A binder for this site on the ferrous iron transporter FeoA-like domain-containing protein faced a mixed chemical problem. Aliphatic side chains, which favor burial, lay among lysines and arginines, whose charged ends need water or a polar partner, on a surface made of helices, strands and loops.

Target sequence: MKIPLSEVKKGETVKVNCVSCGFGLIKRLSSLGLYNGSDIKVIKNDSRGPLILKVLNSKIAIGRGQARKIIVEK

Starting nanobody (VHH): QVQLVESGGGLVQAGGSLRLSCAASGRTSIIYATGWFRQAQGKEREFVATIWSEGGDTYYTNSVKGRFTISRDDATNTVYLQMNSLKPEDTAIYYCAANLDPEFYIVDKAEGYDYWGQGTQVTVSS

Each candidate was made from the parent sequence, meaning the best design up to that point, and compared with it. All structures and effects came from computational prediction, and none was measured in a laboratory. Numbering is sequential along each chain rather than by an antibody scheme, and residues belong to the nanobody unless marked as the target's.

## Candidate 1

D57K, D101S and E103G together lowered predicted affinity. In CDR2, position 57 exchanged a salt bridge with target K44 for one with target D46. In CDR3, D101 and E103 had both paired with target R28, which neither replacement could do. G103 kept the backbone hydrogen bond to target G63 but lost contact with target Q66. Removing the arginine's acidic partners may have contributed, although the mutations were not separated.

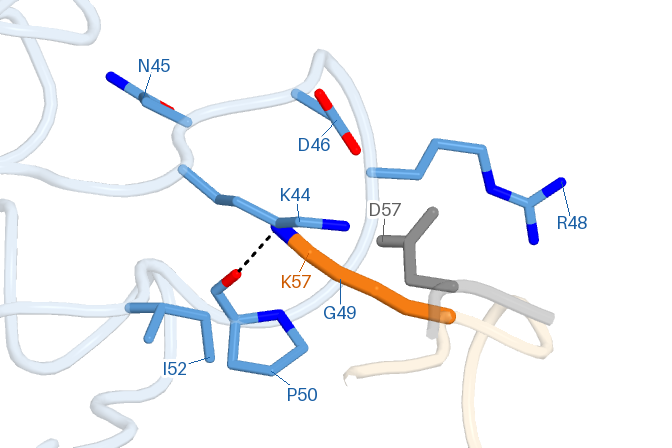
D57K near target K44, D46 and P50, with the old side chain in gray, the new one in orange and target residues in blue. Dashes in these pictures mark polar contacts in a single prediction; the text goes by what most predictions agree on, which may be fewer bonds.

## Candidate 2

The combination of T58Q and F104Q was predicted to be harmful. Position 58 only grazed target K44 with either side chain. F104, however, had rested against a largely hydrophobic patch that included target L25, L29, L32, I62 and I70, whereas glutamine reached only target R28 and L32. A polar amide is a poor cover for such a surface, making F104Q the likelier cause.

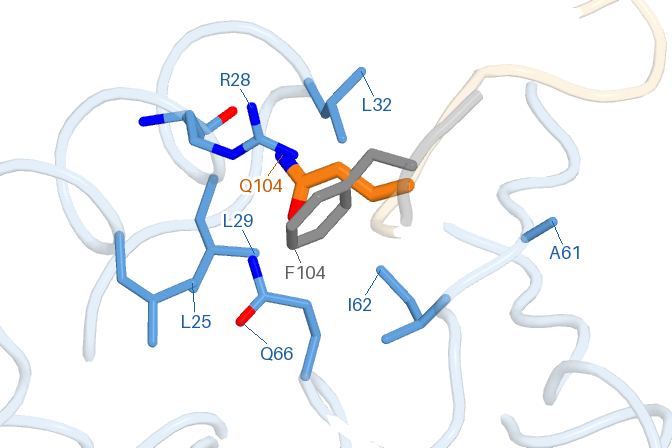
F104Q among target L25, R28, L29, L32 and I62.

## Candidate 3

With W52F alone, the modelled interaction became much weaker. The CDR2 tryptophan had lain against target P50 and I52. The smaller ring contacted target I52 and A61 instead, and Y59 lost contact with target I43. Leaving the proline uncovered may have mattered, although these modest shifts did not fully explain so large an effect.

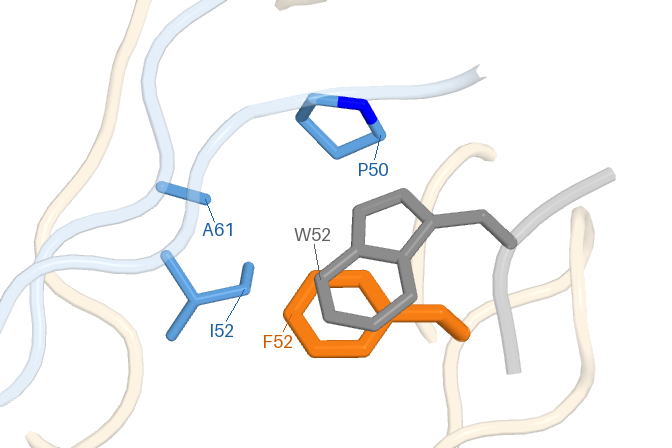
W52F beside target P50, I52 and A61.

## Candidate 4

D108S made predicted affinity fall sharply. The aspartate had packed against target S58 and K59, forming a salt bridge with that lysine and a hydrogen bond to its backbone. Serine, shorter and uncharged, held no lasting contact, and Y59 also came away from target I43 and I52. This suggested that D108 helped to seat the nanobody along the target strand.

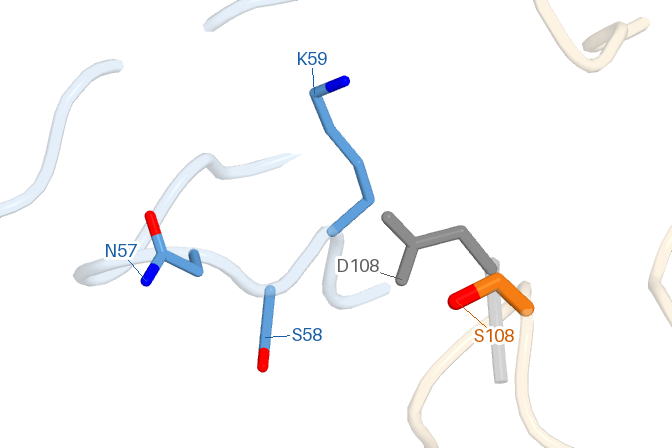
D108S beside target N57, S58 and K59.

## Candidate 5

T58W was predicted to be harmless, with no clear gain, and was not retained. Like threonine, tryptophan made only glancing contact with target K44, although neighboring D57 stopped packing against that lysine. Tolerance of so much added bulk suggested that this side chain pointed away from the interface.

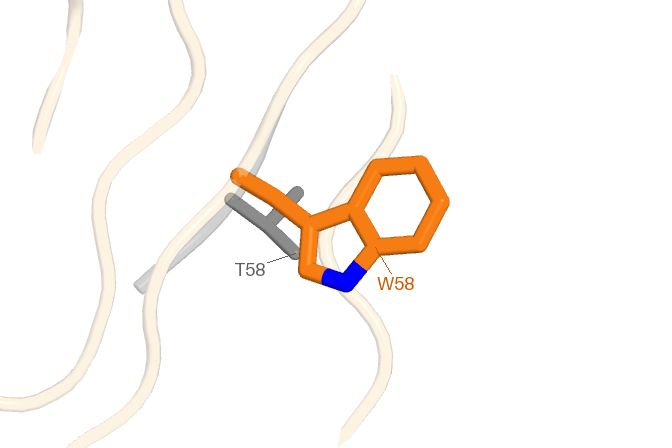
T58W, with no target residue close enough to be drawn.

## Candidate 6

When T58F, P102S and D108I were combined, predicted affinity was far lower. The complex could not be modelled reliably, so the new contacts were unknown. T58 and P102 had been peripheral, whereas D108 had bonded to target K59 in ways that isoleucine cannot. Candidate 4 made D108I the leading suspect, without excluding the other mutations.

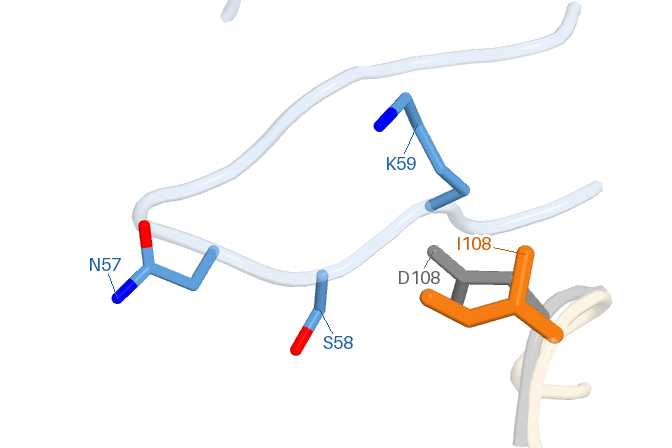
D108I with target N57, S58 and K59.

## Candidate 7

W52F, E103D and F104I jointly weakened the modelled interaction. F52 contacted target P50, I52 and A61, while Y59 again lost target I43. The shorter acid at 103 kept its hydrogen bonds but lost the salt bridge to target R28. I104 covered less of the hydrophobic patch than phenylalanine had, touching target R28, L32 and I62. The decline could not be assigned to any one change.

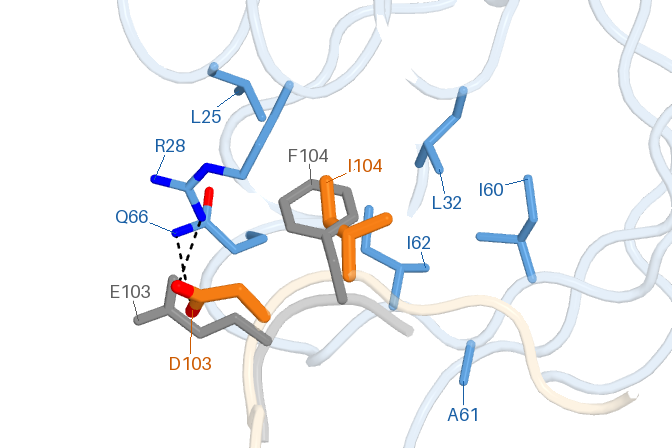
F104I and E103D near target R28, L32, I62 and Q66.

## Candidate 8

The single mutation Y59K was predicted to be very harmful. The CDR2 tyrosine had spanned target I43, I52 and K59, and without it no dependable binding arrangement emerged. Lysine probably suited this position poorly because it removed a broad ring from the isoleucines and brought positive charge toward a target lysine.

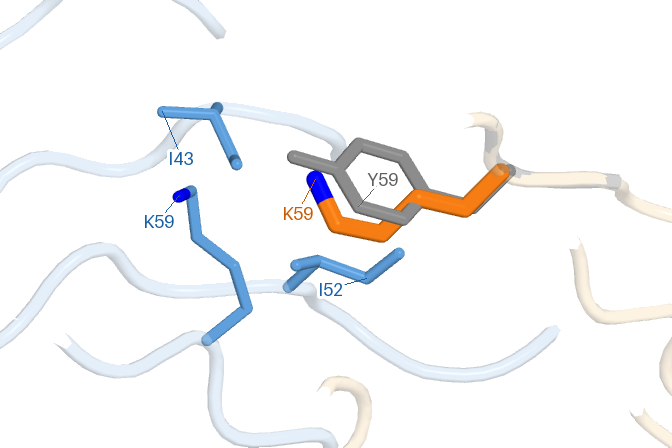
Y59K laid onto the parent's pose, with target I43, I52 and K59.

## Candidate 9

Predicted affinity fell steeply with F104Y and K109E. Y104 formed a hydrogen bond to the backbone of target R28 and still touched target L29 and L32, but left target L25, I62 and I70. K109 had brushed target N57 and S58, whereas glutamate made no persistent contact. The added hydroxyl may have displaced the ring from its nonpolar seat, though the charge reversal could also have contributed.

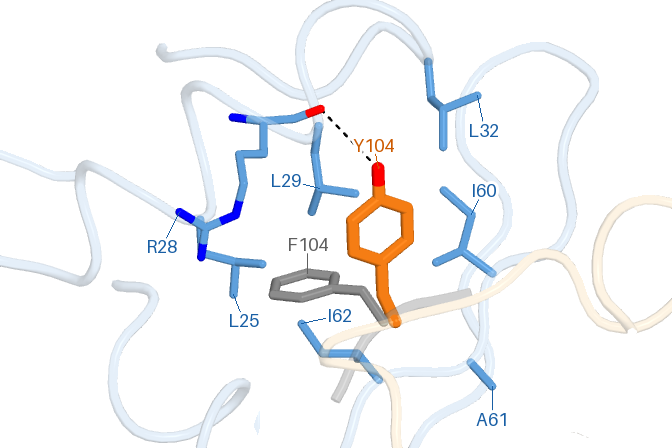
F104Y among target L25, R28, L29, L32 and I62.

## Candidate 10

With G55I, D57S and Y105M, predicted affinity rose, and this candidate became the parent sequence. I55 packed against target R48 and G49, where glycine had offered no stable contact. S57 gave up the salt bridge with target K44 but also removed a negative charge from beside target D46. M105 preserved the backbone hydrogen bond to target A61 without tyrosine's packing.

Elsewhere, the T58 backbone gained a hydrogen bond to target K44, and K109 gained one to the backbone of target N57. Better loop coverage and less repulsion were plausible reasons for the gain, but no mutation was tested alone.

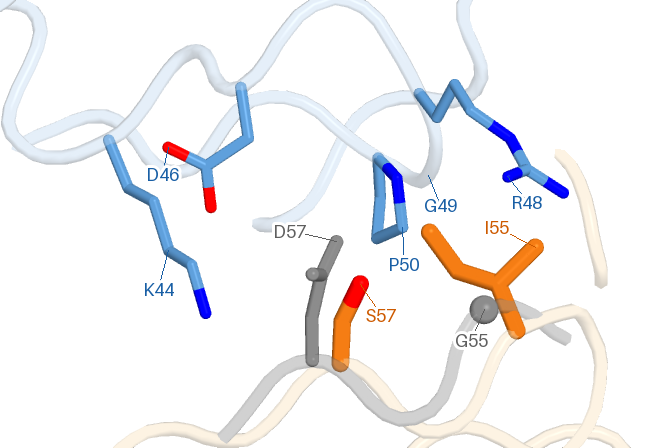
D57S and G55I near target K44, D46, R48, G49 and P50.

## Candidate 11

T58S left predicted affinity essentially unchanged and was not carried forward. The hydrogen bond to target K44 came from the backbone of position 58, so serine preserved it. As with T58W, the identity of the side chain appeared to matter little.

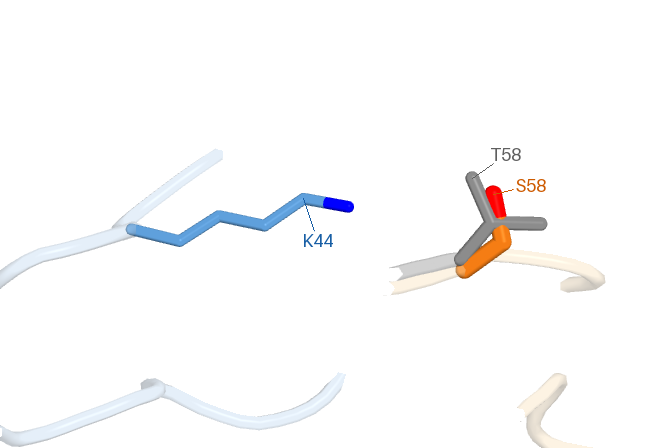
T58S beside target K44.

## Candidate 12

On its own, F104I was predicted to be helpful, and it entered the parent sequence. Isoleucine gave up target L25 and I60, kept target R28, L32 and I62, and added a backbone hydrogen bond with the arginine. E103 also regained its salt bridge to target R28, which the parent had lacked. The compact side chain may have let the loop settle better against the helix. Candidate 7 had carried the same mutation, but with different companions and an earlier parent.

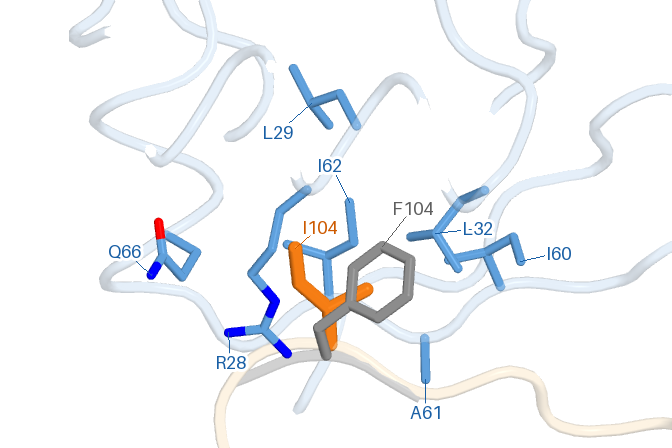
F104I among target R28, L32, I60 and I62.

## Candidate 13

After E103Q, the modelled interaction was about as strong as before, and the parent was kept. The neutral amide lost the salt bridge to target R28 and the hydrogen bond to target Q66, while the backbone bond to target G63 persisted. Charge at 103 therefore seemed dispensable in this parent.

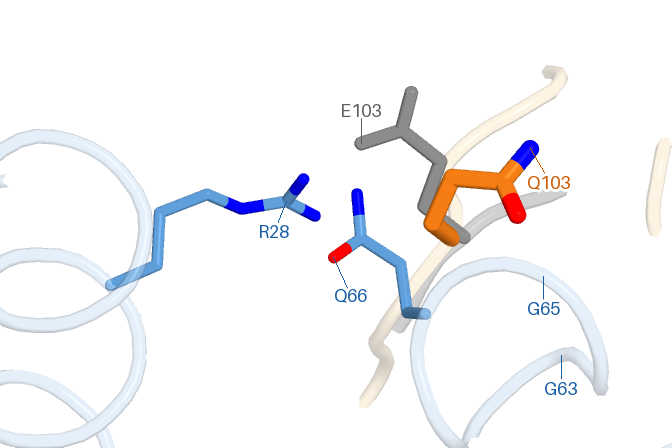
E103Q near target R28, G63 and Q66.

## Candidate 14

E103D was predicted to be neutral and was not adopted. Despite its shorter reach, aspartate maintained the salt bridge to target R28 and the hydrogen bonds to target G63 and Q66. The position apparently tolerated a change in length as well as in charge.

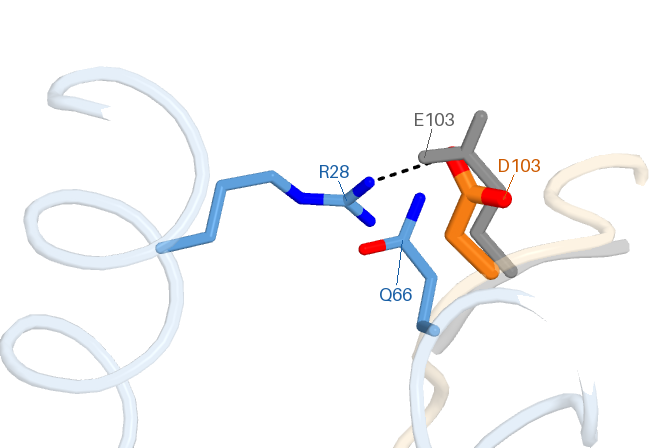
E103D beside target R28 and Q66.

## Candidate 15

Combining S57D, I104F and V107I gave lower predicted affinity. D57 again sat near the like charge of target D46, and F104 contacted target L25, R28 and I60 while leaving target L32 and I62. I107 kept its backbone bond and added contact with target I52, but the salt bridges from E103 to target R28 and from D108 to target K59 disappeared. The reversions could have accounted for the decline, so the effect of V107I remained unresolved.

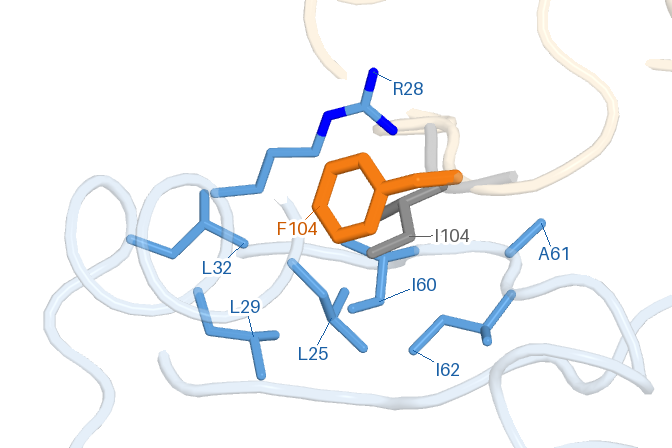
I104F among target L25, R28, L32, I60 and I62.

## Candidate 16

W52F with P102G strengthened the modelled interaction, and both mutations passed into the parent sequence. F52 retained the tryptophan's contacts with target P50, I52 and A61. Proline had only skimmed target G63, and glycine made no regular contact. Meanwhile, E54 gained packing against target G49, P50 and G63, as E103 released target R28 and Q66.

A more flexible CDR3 and a smaller ring may have let CDR2 approach more closely. Neither mutation could be credited alone, but the contrast with candidate 3 suggested that the effect of W52F depended on the surrounding sequence.

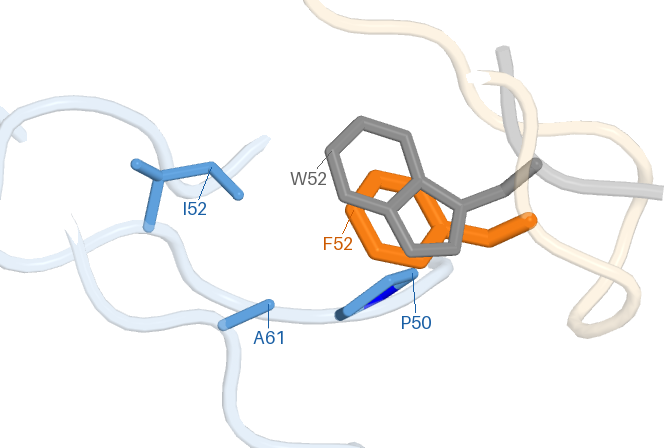
W52F against target P50, I52 and A61.

## Candidate 17

E103H made no appreciable difference to predicted affinity, so glutamate stayed. In this parent, position 103 engaged the target only through its backbone hydrogen bond to target G63, which histidine also supplied.

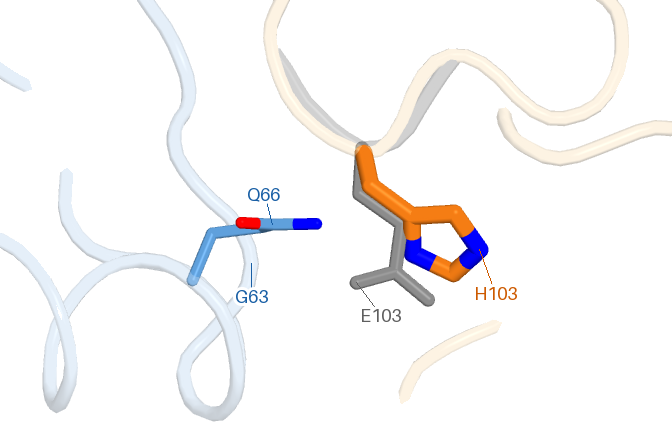
E103H near target G63 and Q66.

## Candidate 18

Together, E54A, I104L and K109G were predicted to be harmful. Alanine lost the packing of E54 against target G49, P50 and G63, along with its hydrogen bond to the backbone of target R64. Glycine removed the bond from K109 to the backbone of target N57. Leucine kept most of the contacts at 104, losing only target Q66, so the truncations at 54 and 109 seemed the likelier causes.

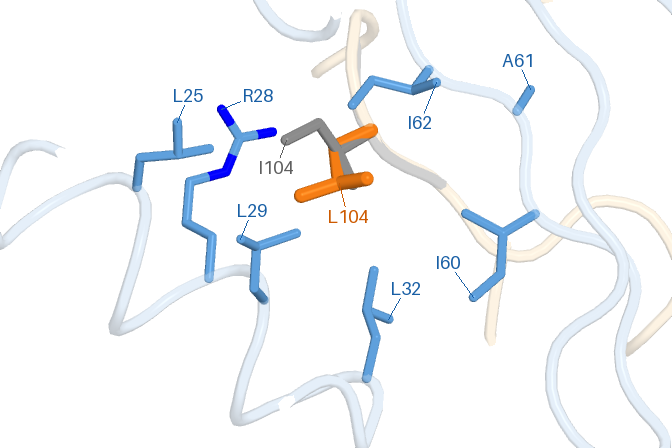
I104L among target R28, L32 and I62.

## The final design

Candidate 16 was the best design overall, with a confidently modelled interface and much higher predicted affinity than the starting nanobody. It carried W52F, G55I, D57S, P102G, F104I and Y105M.

Final sequence: QVQLVESGGGLVQAGGSLRLSCAASGRTSIIYATGWFRQAQGKEREFVATIFSEIGSTYYTNSVKGRFTISRDDATNTVYLQMNSLKPEDTAIYYCAANLDGEIMIVDKAEGYDYWGQGTQVTVSS

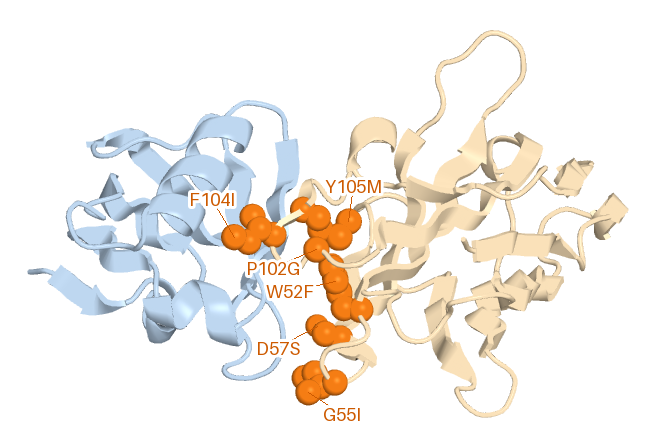
The final complex, with the target in pale blue, the nanobody in pale orange and side chains that differ from the start as orange spheres.

The predictions favored a CDR3 that paired with the target's main chain, joining the backbones of positions 103, 105 and 107 to target G63, A61 and K59. At one end of this stretch they favored nonpolar side chains, with I104 against target R28, L32 and I62, and I106 against target L32. At the other they favored aspartate at 108, paired with target K59, while K109 reached the backbone of target N57.

In CDR2, the preferred arrangement had tyrosine at 59 across target I43, I52 and K59, and an aromatic ring at 52 covering target P50 and I52. E54, I55 and a small, neutral S57 lined the adjoining target loop, although support for these, and for glycine at 102, came only from combined mutations. Positions 58 and 103 bound through their backbones in the final design and had accepted varied single substitutions.

The predictions argued most directly against serine at 108, lysine at 59 and shrinking the ring at 52 in the otherwise unchanged starting sequence. With less certainty, they also disfavored polar groups at 104, an acid at 57 beside target D46, and stripping the side chains from 54 and 109.